Minibinder variants against a Pseudoalteromonadaceae response regulator

The target is a response regulator transcription factor from Pseudoalteromonadaceae, and the sequence used here may be one domain of it. Its binding site is formed mainly by a helix near the N terminus, the start of a later helix and neighboring loops. All structures and binding effects described here come from computation and have not been measured in a laboratory.

Target sequence: MKFALIDDHQMVREGFKALIEEEDPDWQVSFEASSYSECLHKIDDIDIDCFVIDISLPDRNGLEVAQLIGKKLPSARRIILSMYEEKSYIQRALDLGVDAYLSKRDAAEELITAIHSIVKNQLFLSPSINTHFLKPQKTDNVLNKLTRRELEVFKLLAQGFNAKQISQVIDIMPKTAHVHRASIMSKLNLTSQIQITKLALEKGVILIDDIG

Starting minibinder, 63 residues: SRREREELFRVDLALFDDLEAQLAVARAKGGPTGDREAESVMSQMRKLAISFLRLYFALLAAA

Co-folded model of the target and the binder:
């Protein structure tokens, strides 16, 4: 089974390579990349069964690597490594069809278990992340105060779109976009663009690369 | 701290590079002696990399 490691730290890649290659003599790390751009440049020329992807890459979010792989290599399995434990981040990864999401705190101990699970087509979430998935989210997520339409508008506001641009993107009247913005600001007790962007990043409904 | 993680990375990368140089020397010797030395060096490299990984992520999680 051929593995790829996508992480910008050489010693982290060497550590995961050692763990993988000790587990099974037929397991080999045959591709490494330190960035989204490096992965994109090589993706059409690689034969990989499983990708281990750090979410924090220097040029783009690792979920964009996972999306690229899902389009170009749909049979490849995808494991995300992250310090982000918010349900919204994990849900975005799951919506992309990733096979595992590991907390970096658990990754050195749990990567091999995760690999054995996903080869059996079983989704793997780190124990610390599973605990968060079992907890009720309603009381801890202020974005639940927003309607579905307001959440769409909130995501665009957080990316830097103004009300006129929003009205064009989602095909609503400019006056309606202003009403949604005012309602969102009131419901969330926000007064500035920085607060909107910060909250959206904290809740994982946008990525840093989405900000225009 | 970020400085601790960066220093750990720098120190362990330097140690790993030194072991890679030792591996090259052992492979150049060849034969049963060179092969035994190469395996010993590779075992040390694997242990260093795994030890680094565990400590680095423990420091990262504590920050």
């Amino acid at each position: 089974m051929k593995f790829a490691l996508i992480d910008d730290h050489q010693m982290v890649r060497e550590g995961f390579k050692a763990l993988i290659e000790e587990e099974d003599p037929d397991w080999q790390v045959s591709f490494e990349a330190s960035s989204y751009s490096e992965c994109l440049h090589k993706i059409d020329d690689i034969d990989i069964d499983c990708f281990v992807i750090d979410i924090s890459l220097p040029d783009r979010n690792g979920l964009e690597v996972a999306q690229l792989i899902g389009k170009k290599l749909p049979s490849a399995r995808r494991i995300i490594l992250s310090m982000y434990e918010e349900k919204s981040y994990i849900q975005r990864a799951l919506d992309l069809g990733v096979d595992a999401y590991l907390s970096k705190r658990d990754a050195a101990e749990e990567l091999i278990t995760a690999i054995h699970s996903i080869v059996k087509n079983q989704l793997f979430l780190s124990p610390s992340i599973n605990t968060h998935f079992l907890k009720p989210q309603k009381t801890d997520n202020v974005l639940n105060k927003l309607t579905r339409r307001e959440l769409e508008v909130f995501k665009l506001l957080a990316q830097g779109f103004n009300a006129k641009q929003i009205s064009q993107v989602i095909d609503i009247m400019p006056k309606t976009a202003h009403v949604h913005r005012a309602s969102i600001m009131s419901k969330l007790n926000l007064t500035s663009q920085i607060q909107i962007t910060k909250l959206a990043l904290e809740k994982g409904v946008i990525l840093i690369d989405d900000i225009g | 701290s970020r400085r601790e993680r960066e220093e750990l990375f720098r120190v362990d990368l330097a140690l790993f590079d030194d072991l890679e140089a030792q591996l090259a020397v052992a492979r150049a010797k060849g034969g049963p002696t060179g092969d035994r030395e190469a395996e010993s060096v590779m075992s040390q490299m694997r242990k260093l990399a795994i030890s680094f990984l565990r400590l680095y992520f423990a420091l990262l999680a504590a920050a």

The target's early helix contributes Q10, M11, V12, E14, G15, F16, A18, L19 and E22, and the later one A107, A108 and E109. Loop residues D8, H9, M83, K104 and R105 and strand residues D7 and L81 complete the site. The binder meets this surface with two helices. Each design is made from, and compared with, the best one so far, called the parent.

The edit F57→V, on the binder's second helix, replaces a ring that lies against target F16, K104 and A107. It is predicted to compromise affinity for the target. No reliable bound structure emerges, but a short, branched valine probably cannot reach the surfaces that the ring covers.

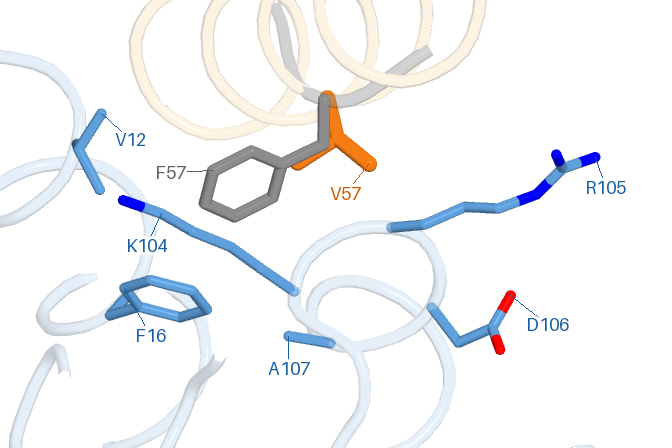
Binder edit F57→V near target F16, K104 and A107, with the old side chain in gray, the new one in orange and target residues in blue. In every panel, a dashed line is a polar contact in that particular model; the description keeps to bonds found in a majority of the models.

The next design combines L13→W and R54→I. Binder L13, on the first helix, rests on target Q10 and M11, while R54, on the second, only grazes target L19, A108 and E109. According to the prediction, this variant binds worse than the parent. Its placement is uncertain, and either the bulk of tryptophan or the loss of a positive charge near E109 could be responsible.

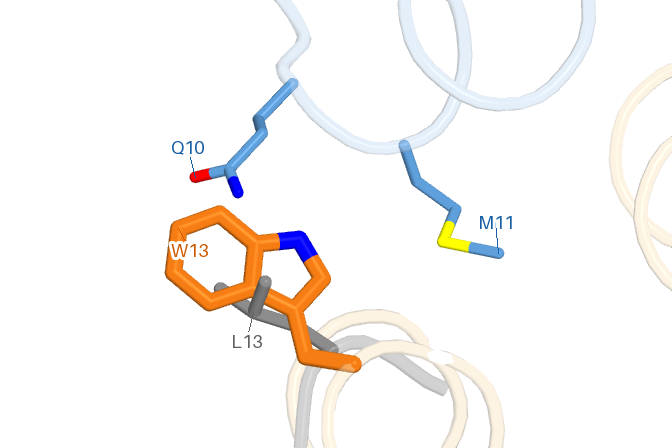
Binder edit L13→W beside target Q10 and M11.

F9→Y and A49→G alter a first-helix ring touching target H9 and M11 and a second-helix methyl group touching target E14. If you make both edits, predicted binding goes down. The new contacts cannot be assigned. Glycine may loosen the helix, or the added hydroxyl may fit poorly, and this design does not separate the two.

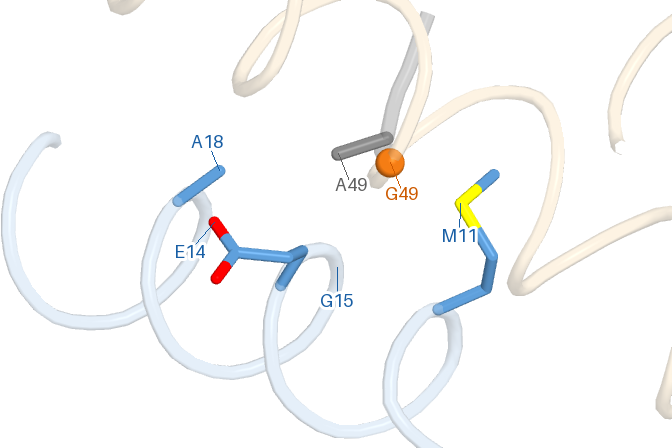
Binder edit A49→G with target M11, E14, G15 and A18.

L53→F changes the middle of the binder's second helix, where leucine nestles among target V12, G15, F16, L19 and A108. In simulations of the complex, the variant is predicted to bind less favorably than the parent and has no well-defined position. Because G15 lacks a side chain, it likely leaves a shallow hollow that takes leucine more easily than a rigid ring.

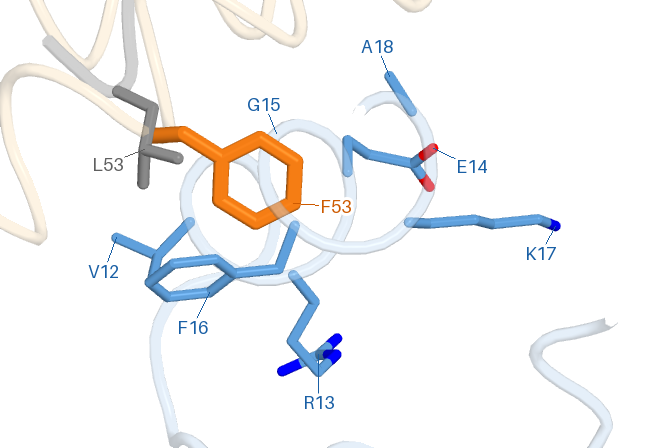
Binder edit L53→F, laid onto the parent's pose, with target V12, G15 and F16.

F16→L replaces the binder's own F16, a first-helix residue that leans on target M11 and E14. With this edit on the binder, computed affinity decreases relative to the parent. The modelled complex is too uncertain to read, though leucine would plausibly cover less of those two long side chains than a broad ring does.

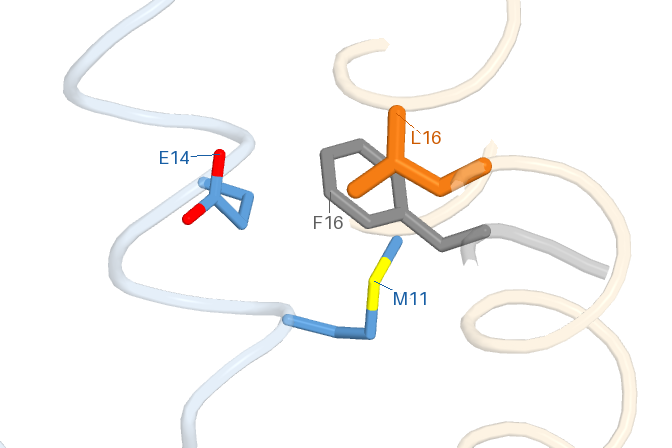
Binder edit F16→L next to target M11 and E14.

L60→I falls near the end of the binder's second helix, where leucine touches target M83. The resulting design is predicted to be about as tight a binder as the parent, and the edit is not carried forward. Isoleucine keeps the M83 contact, which suggests that either branching pattern serves at this size.

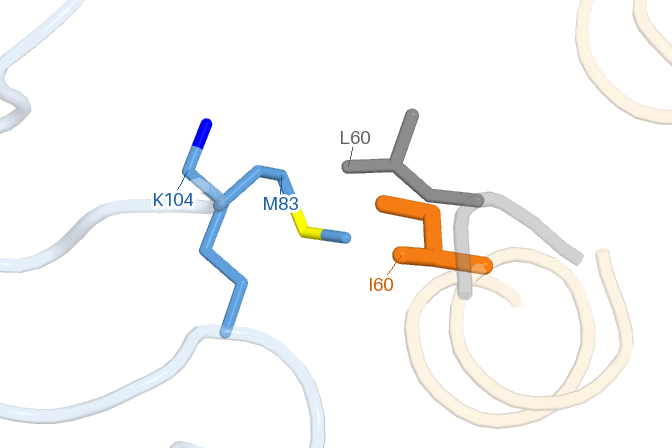
Binder edit L60→I with target M83 and K104.

R46→M and I50→Y sit one turn apart on the binder's second helix. Both original residues touch target A18, and I50 also meets target L19. The pair is predicted to weaken affinity, and no dependable arrangement is found. Tyrosine may crowd the target helix, or methionine may give up a useful charge near target E22.

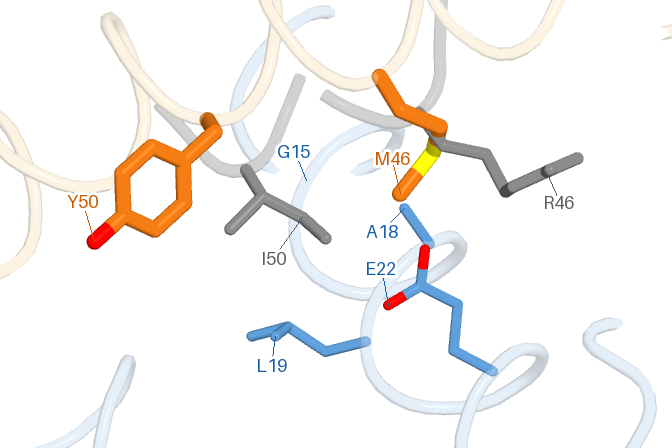
Binder edits I50→Y and R46→M, overlaid on the parent's pose, with target A18, L19 and E22.

I50→V alone trims one carbon from the binder side chain that covers target A18 and L19. The prediction has this variant binding worse than the parent. Its contacts are unresolved, but a penalty for so modest a change suggests that isoleucine's full reach matters.

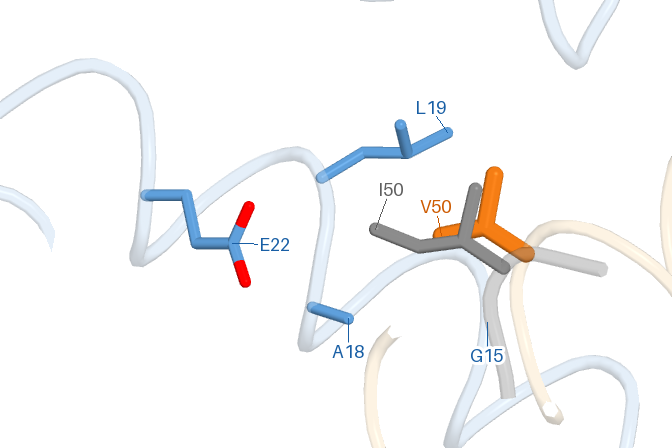
Binder edit I50→V facing target G15, A18, L19 and E22.

I50→R and L53→W change the two binder residues that share target L19, one beside target A18 and the other over target G15. Make them together and modelled binding drops, with no trustworthy structure to inspect. A charge against a nonpolar patch and a very large ring in a shallow hollow could each contribute.

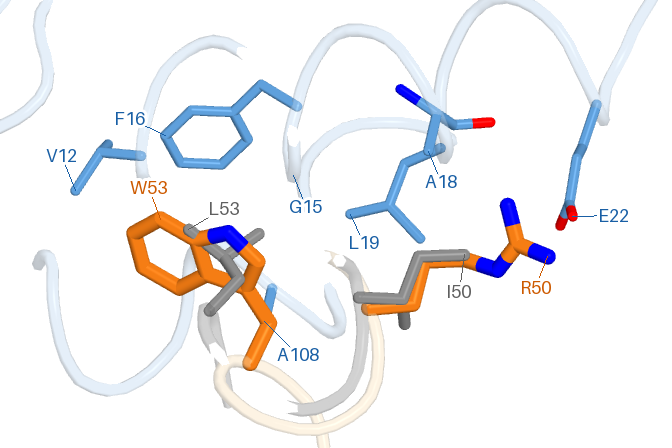
Binder edits L53→W and I50→R, placed on the parent's pose, with target V12, G15, F16, A18 and L19.

L60→H swaps the binder leucine on target M83 for a polar ring. In the simulated complex, this variant's predicted binding is less favorable than the parent's. Where it sits is unclear, but histidine is probably a poorer partner for methionine here than leucine or isoleucine.

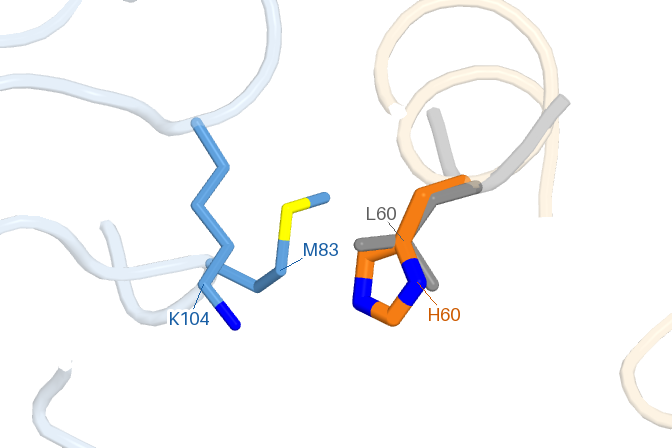
Binder edit L60→H near target M83 and K104.

F57→Q puts an amide in place of the binder ring that meets target F16, K104 and A107. Predicted affinity is roughly matched to the parent, which stays in place. Glutamine lies against target R105 and A108 and hydrogen bonds to E109 and to the backbone of R105, A107 and A108. Elsewhere, binder R54 gains a salt bridge with target E109, and binder F9 leaves target M11. The polar contacts apparently make up for the lost packing.

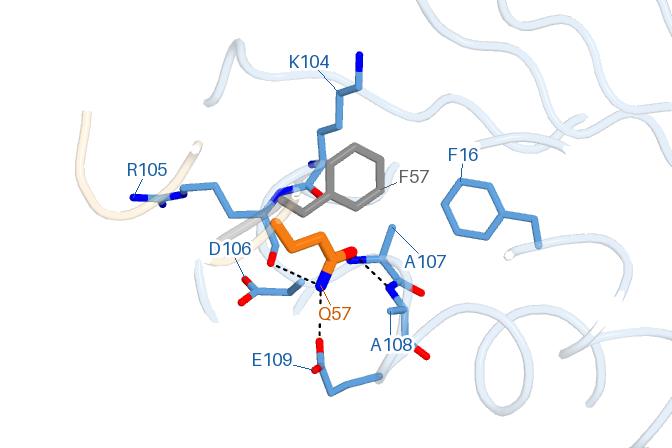
Binder edit F57→Q with target F16 and the stretch from K104 to E109.

F57→I replaces the same ring, on target F16, K104 and A107, with a branched aliphatic side chain. The result is predicted to be a looser binder than the parent, with no settled geometry. Like valine, isoleucine probably offers neither the ring's reach nor glutamine's compensating hydrogen bonds.

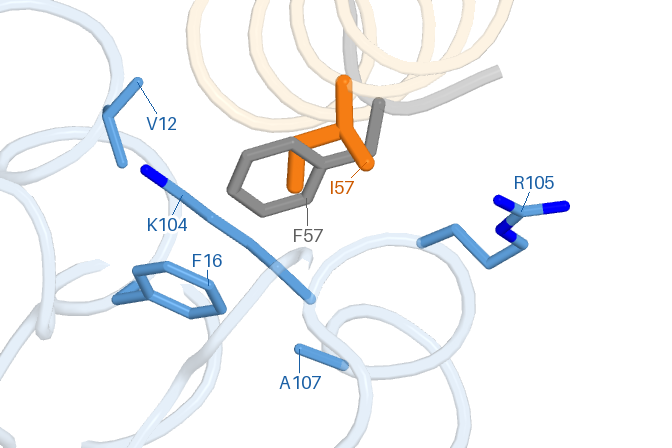
Binder edit F57→I among target V12, F16, K104 and A107.

L13→T and F57→Y change the binder leucine on target Q10 and M11 and the ring on target F16, K104 and A107. Together they boost predicted affinity, and this design becomes the parent. Y57 keeps the ring's contacts, T13 only brushes M11, and binder R54 forms a salt bridge with target E109. Preserved aromatic packing plus the new charge pair may explain the gain, but neither edit can be credited alone.

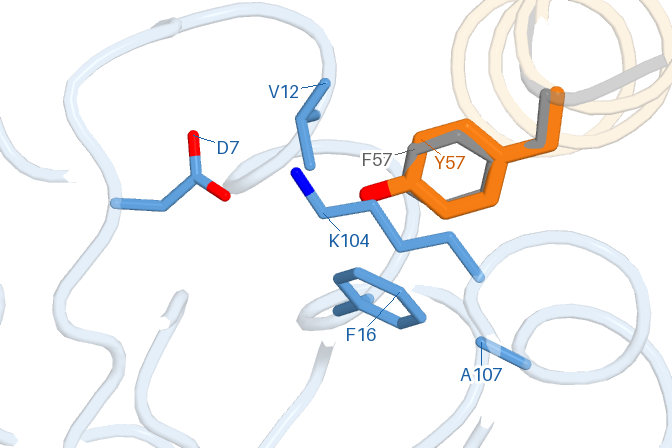
Binder edit F57→Y with target D7, V12, F16, K104 and A107.

T33→E and F52→Y both lie on the binder's second helix. T33 has no lasting contact with the target, while F52 sits on target M11 and V12. According to the prediction, the variant binds better than the parent, and both edits are carried forward. Y52 hydrogen bonds to target H9 and lies against H9 and M11. Binder Y56 now touches H9 in place of binder F9, binder T13 settles onto M11, and binder E20 comes near the like-charged target E14. The hydrogen bond is a plausible cause, although E33, still without a steady contact, could help indirectly.

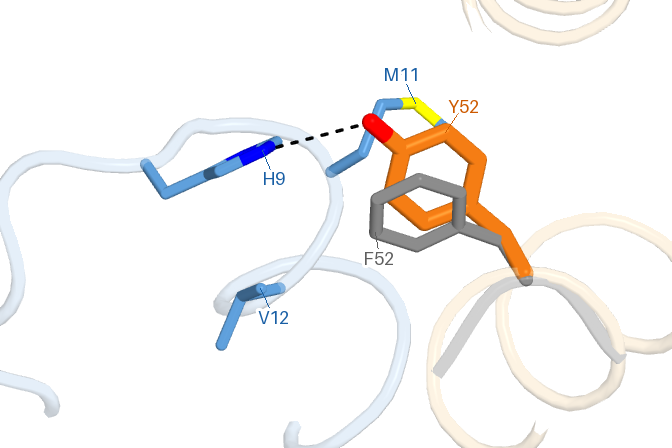
Binder edit F52→Y beside target H9, M11 and V12.

Y57→E puts an acid where the parent's tyrosine contacts target V12, F16, K104 and A107. If you make this edit, predicted binding falls steeply. Glutamate rests on target R105, A107 and A108 and hydrogen bonds to the backbone of the latter two, leaving V12, F16 and K104 behind. Neutral glutamine is tolerated in a similar spot in the starting design, so the likely problem is a partly buried negative charge near target E109, added to the loss of the ring.

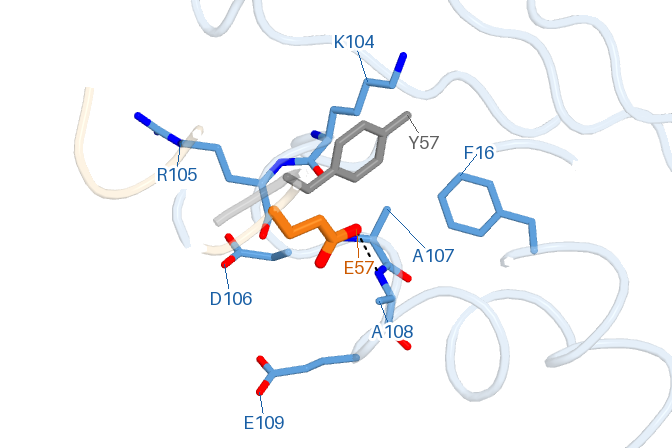
Binder edit Y57→E with target F16, K104, R105, A107, A108 and E109.

L60→A shortens the binder side chain on target M83 to a methyl group. In simulations, the variant is predicted to bind less favorably than the parent. Alanine makes no lasting contact, and binder Y57 also loses touch with target A107. A larger aliphatic residue seems to help seat this end of the helix.

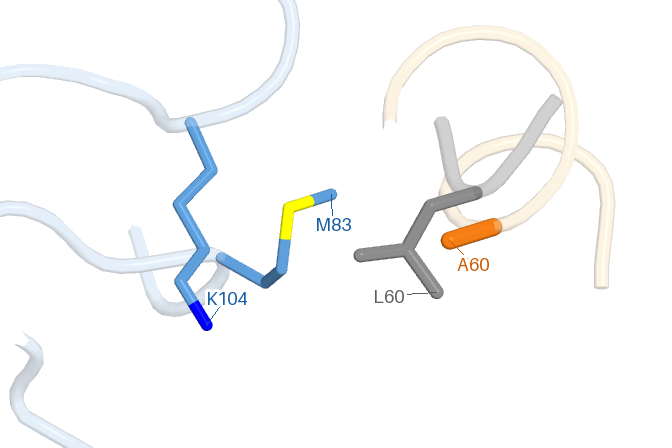
Binder edit L60→A opposite target M83 and K104.

A61→T changes the neighboring binder residue, which touches target R105. With threonine there, computed affinity increases relative to the parent, and the edit is kept. T61 reaches target K104 as well as R105. On the binder's first helix, R2 gains a salt bridge with target D8 and a hydrogen bond to its backbone, while T13 slips off target M11. The larger side chain may fit the loop better and shift the binder enough for R2 to engage.

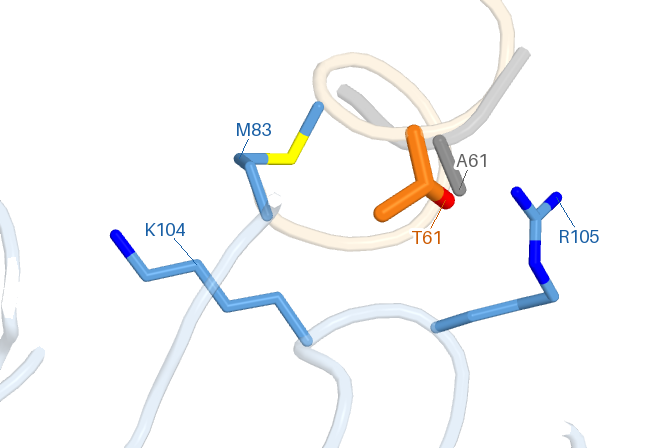
Binder edit A61→T near target M83, K104 and R105.

F16→L and R46→H replace the binder ring on target M11 and E14 and an arginine that, in this parent, lies along target A18 and E22 and forms a salt bridge with E22. The resulting design is predicted to be a far looser binder than the parent. L16 retains only M11, H46 retains only A18, and binder R2 loses its bonds to target D8. F16→L is also unfavorable alone in the starting design, and the broken salt bridges probably add to that cost, though the share due to R46→H is unknown.

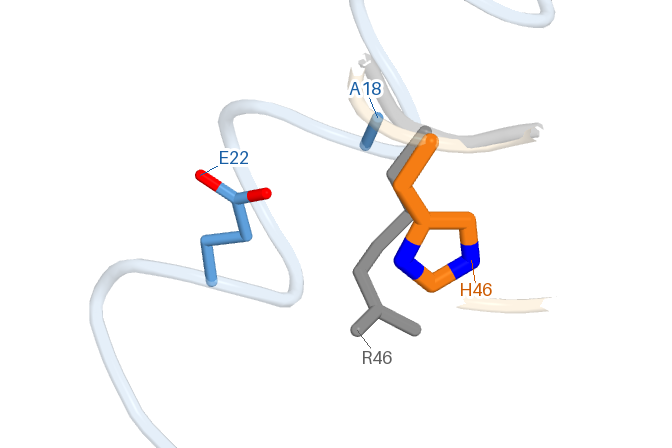
Binder edit R46→H with target A18 and E22.

The best design overall carries L13→T, T33→E, F52→Y, F57→Y and A61→T. It is predicted to bind far better than the starting design, and its interface is modelled with confidence.

Best design: SRREREELFRVDTALFDDLEAQLAVARAKGGPEGDREAESVMSQMRKLAISYLRLYYALLTAA

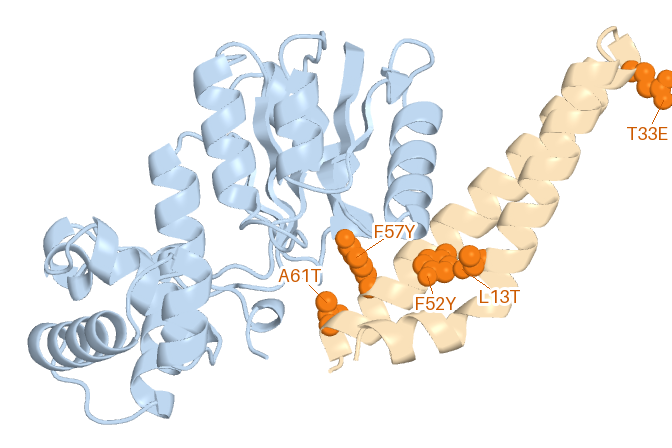
The whole final complex, with the target in pale blue, the binder in pale orange and side chains that differ from the start as orange spheres.

The predictions favor a binder whose second helix lays closely fitted nonpolar side chains along the target: isoleucine at 50 on target A18 and L19, leucine at 53 over target G15, and leucine or isoleucine at 60 on target M83. Binder position 57 suits an aromatic ring against target F16 and K104, with glutamine a tolerated alternative in the starting design. On the first helix, phenylalanine is preferred to leucine at binder position 16, covering target M11 and E14.

Around this core, the favored designs place polar side chains: binder Y52 at target H9, T61 at target K104 and R105, and R2 and R46 opposite target D8 and E22. The predictions argue against valine, isoleucine and especially glutamate at binder position 57, valine at 50, a bulky ring at 53, and histidine or alanine at 60. Replacing R46, or putting tyrosine or arginine at 50, also looks risky, although that evidence comes only from paired edits.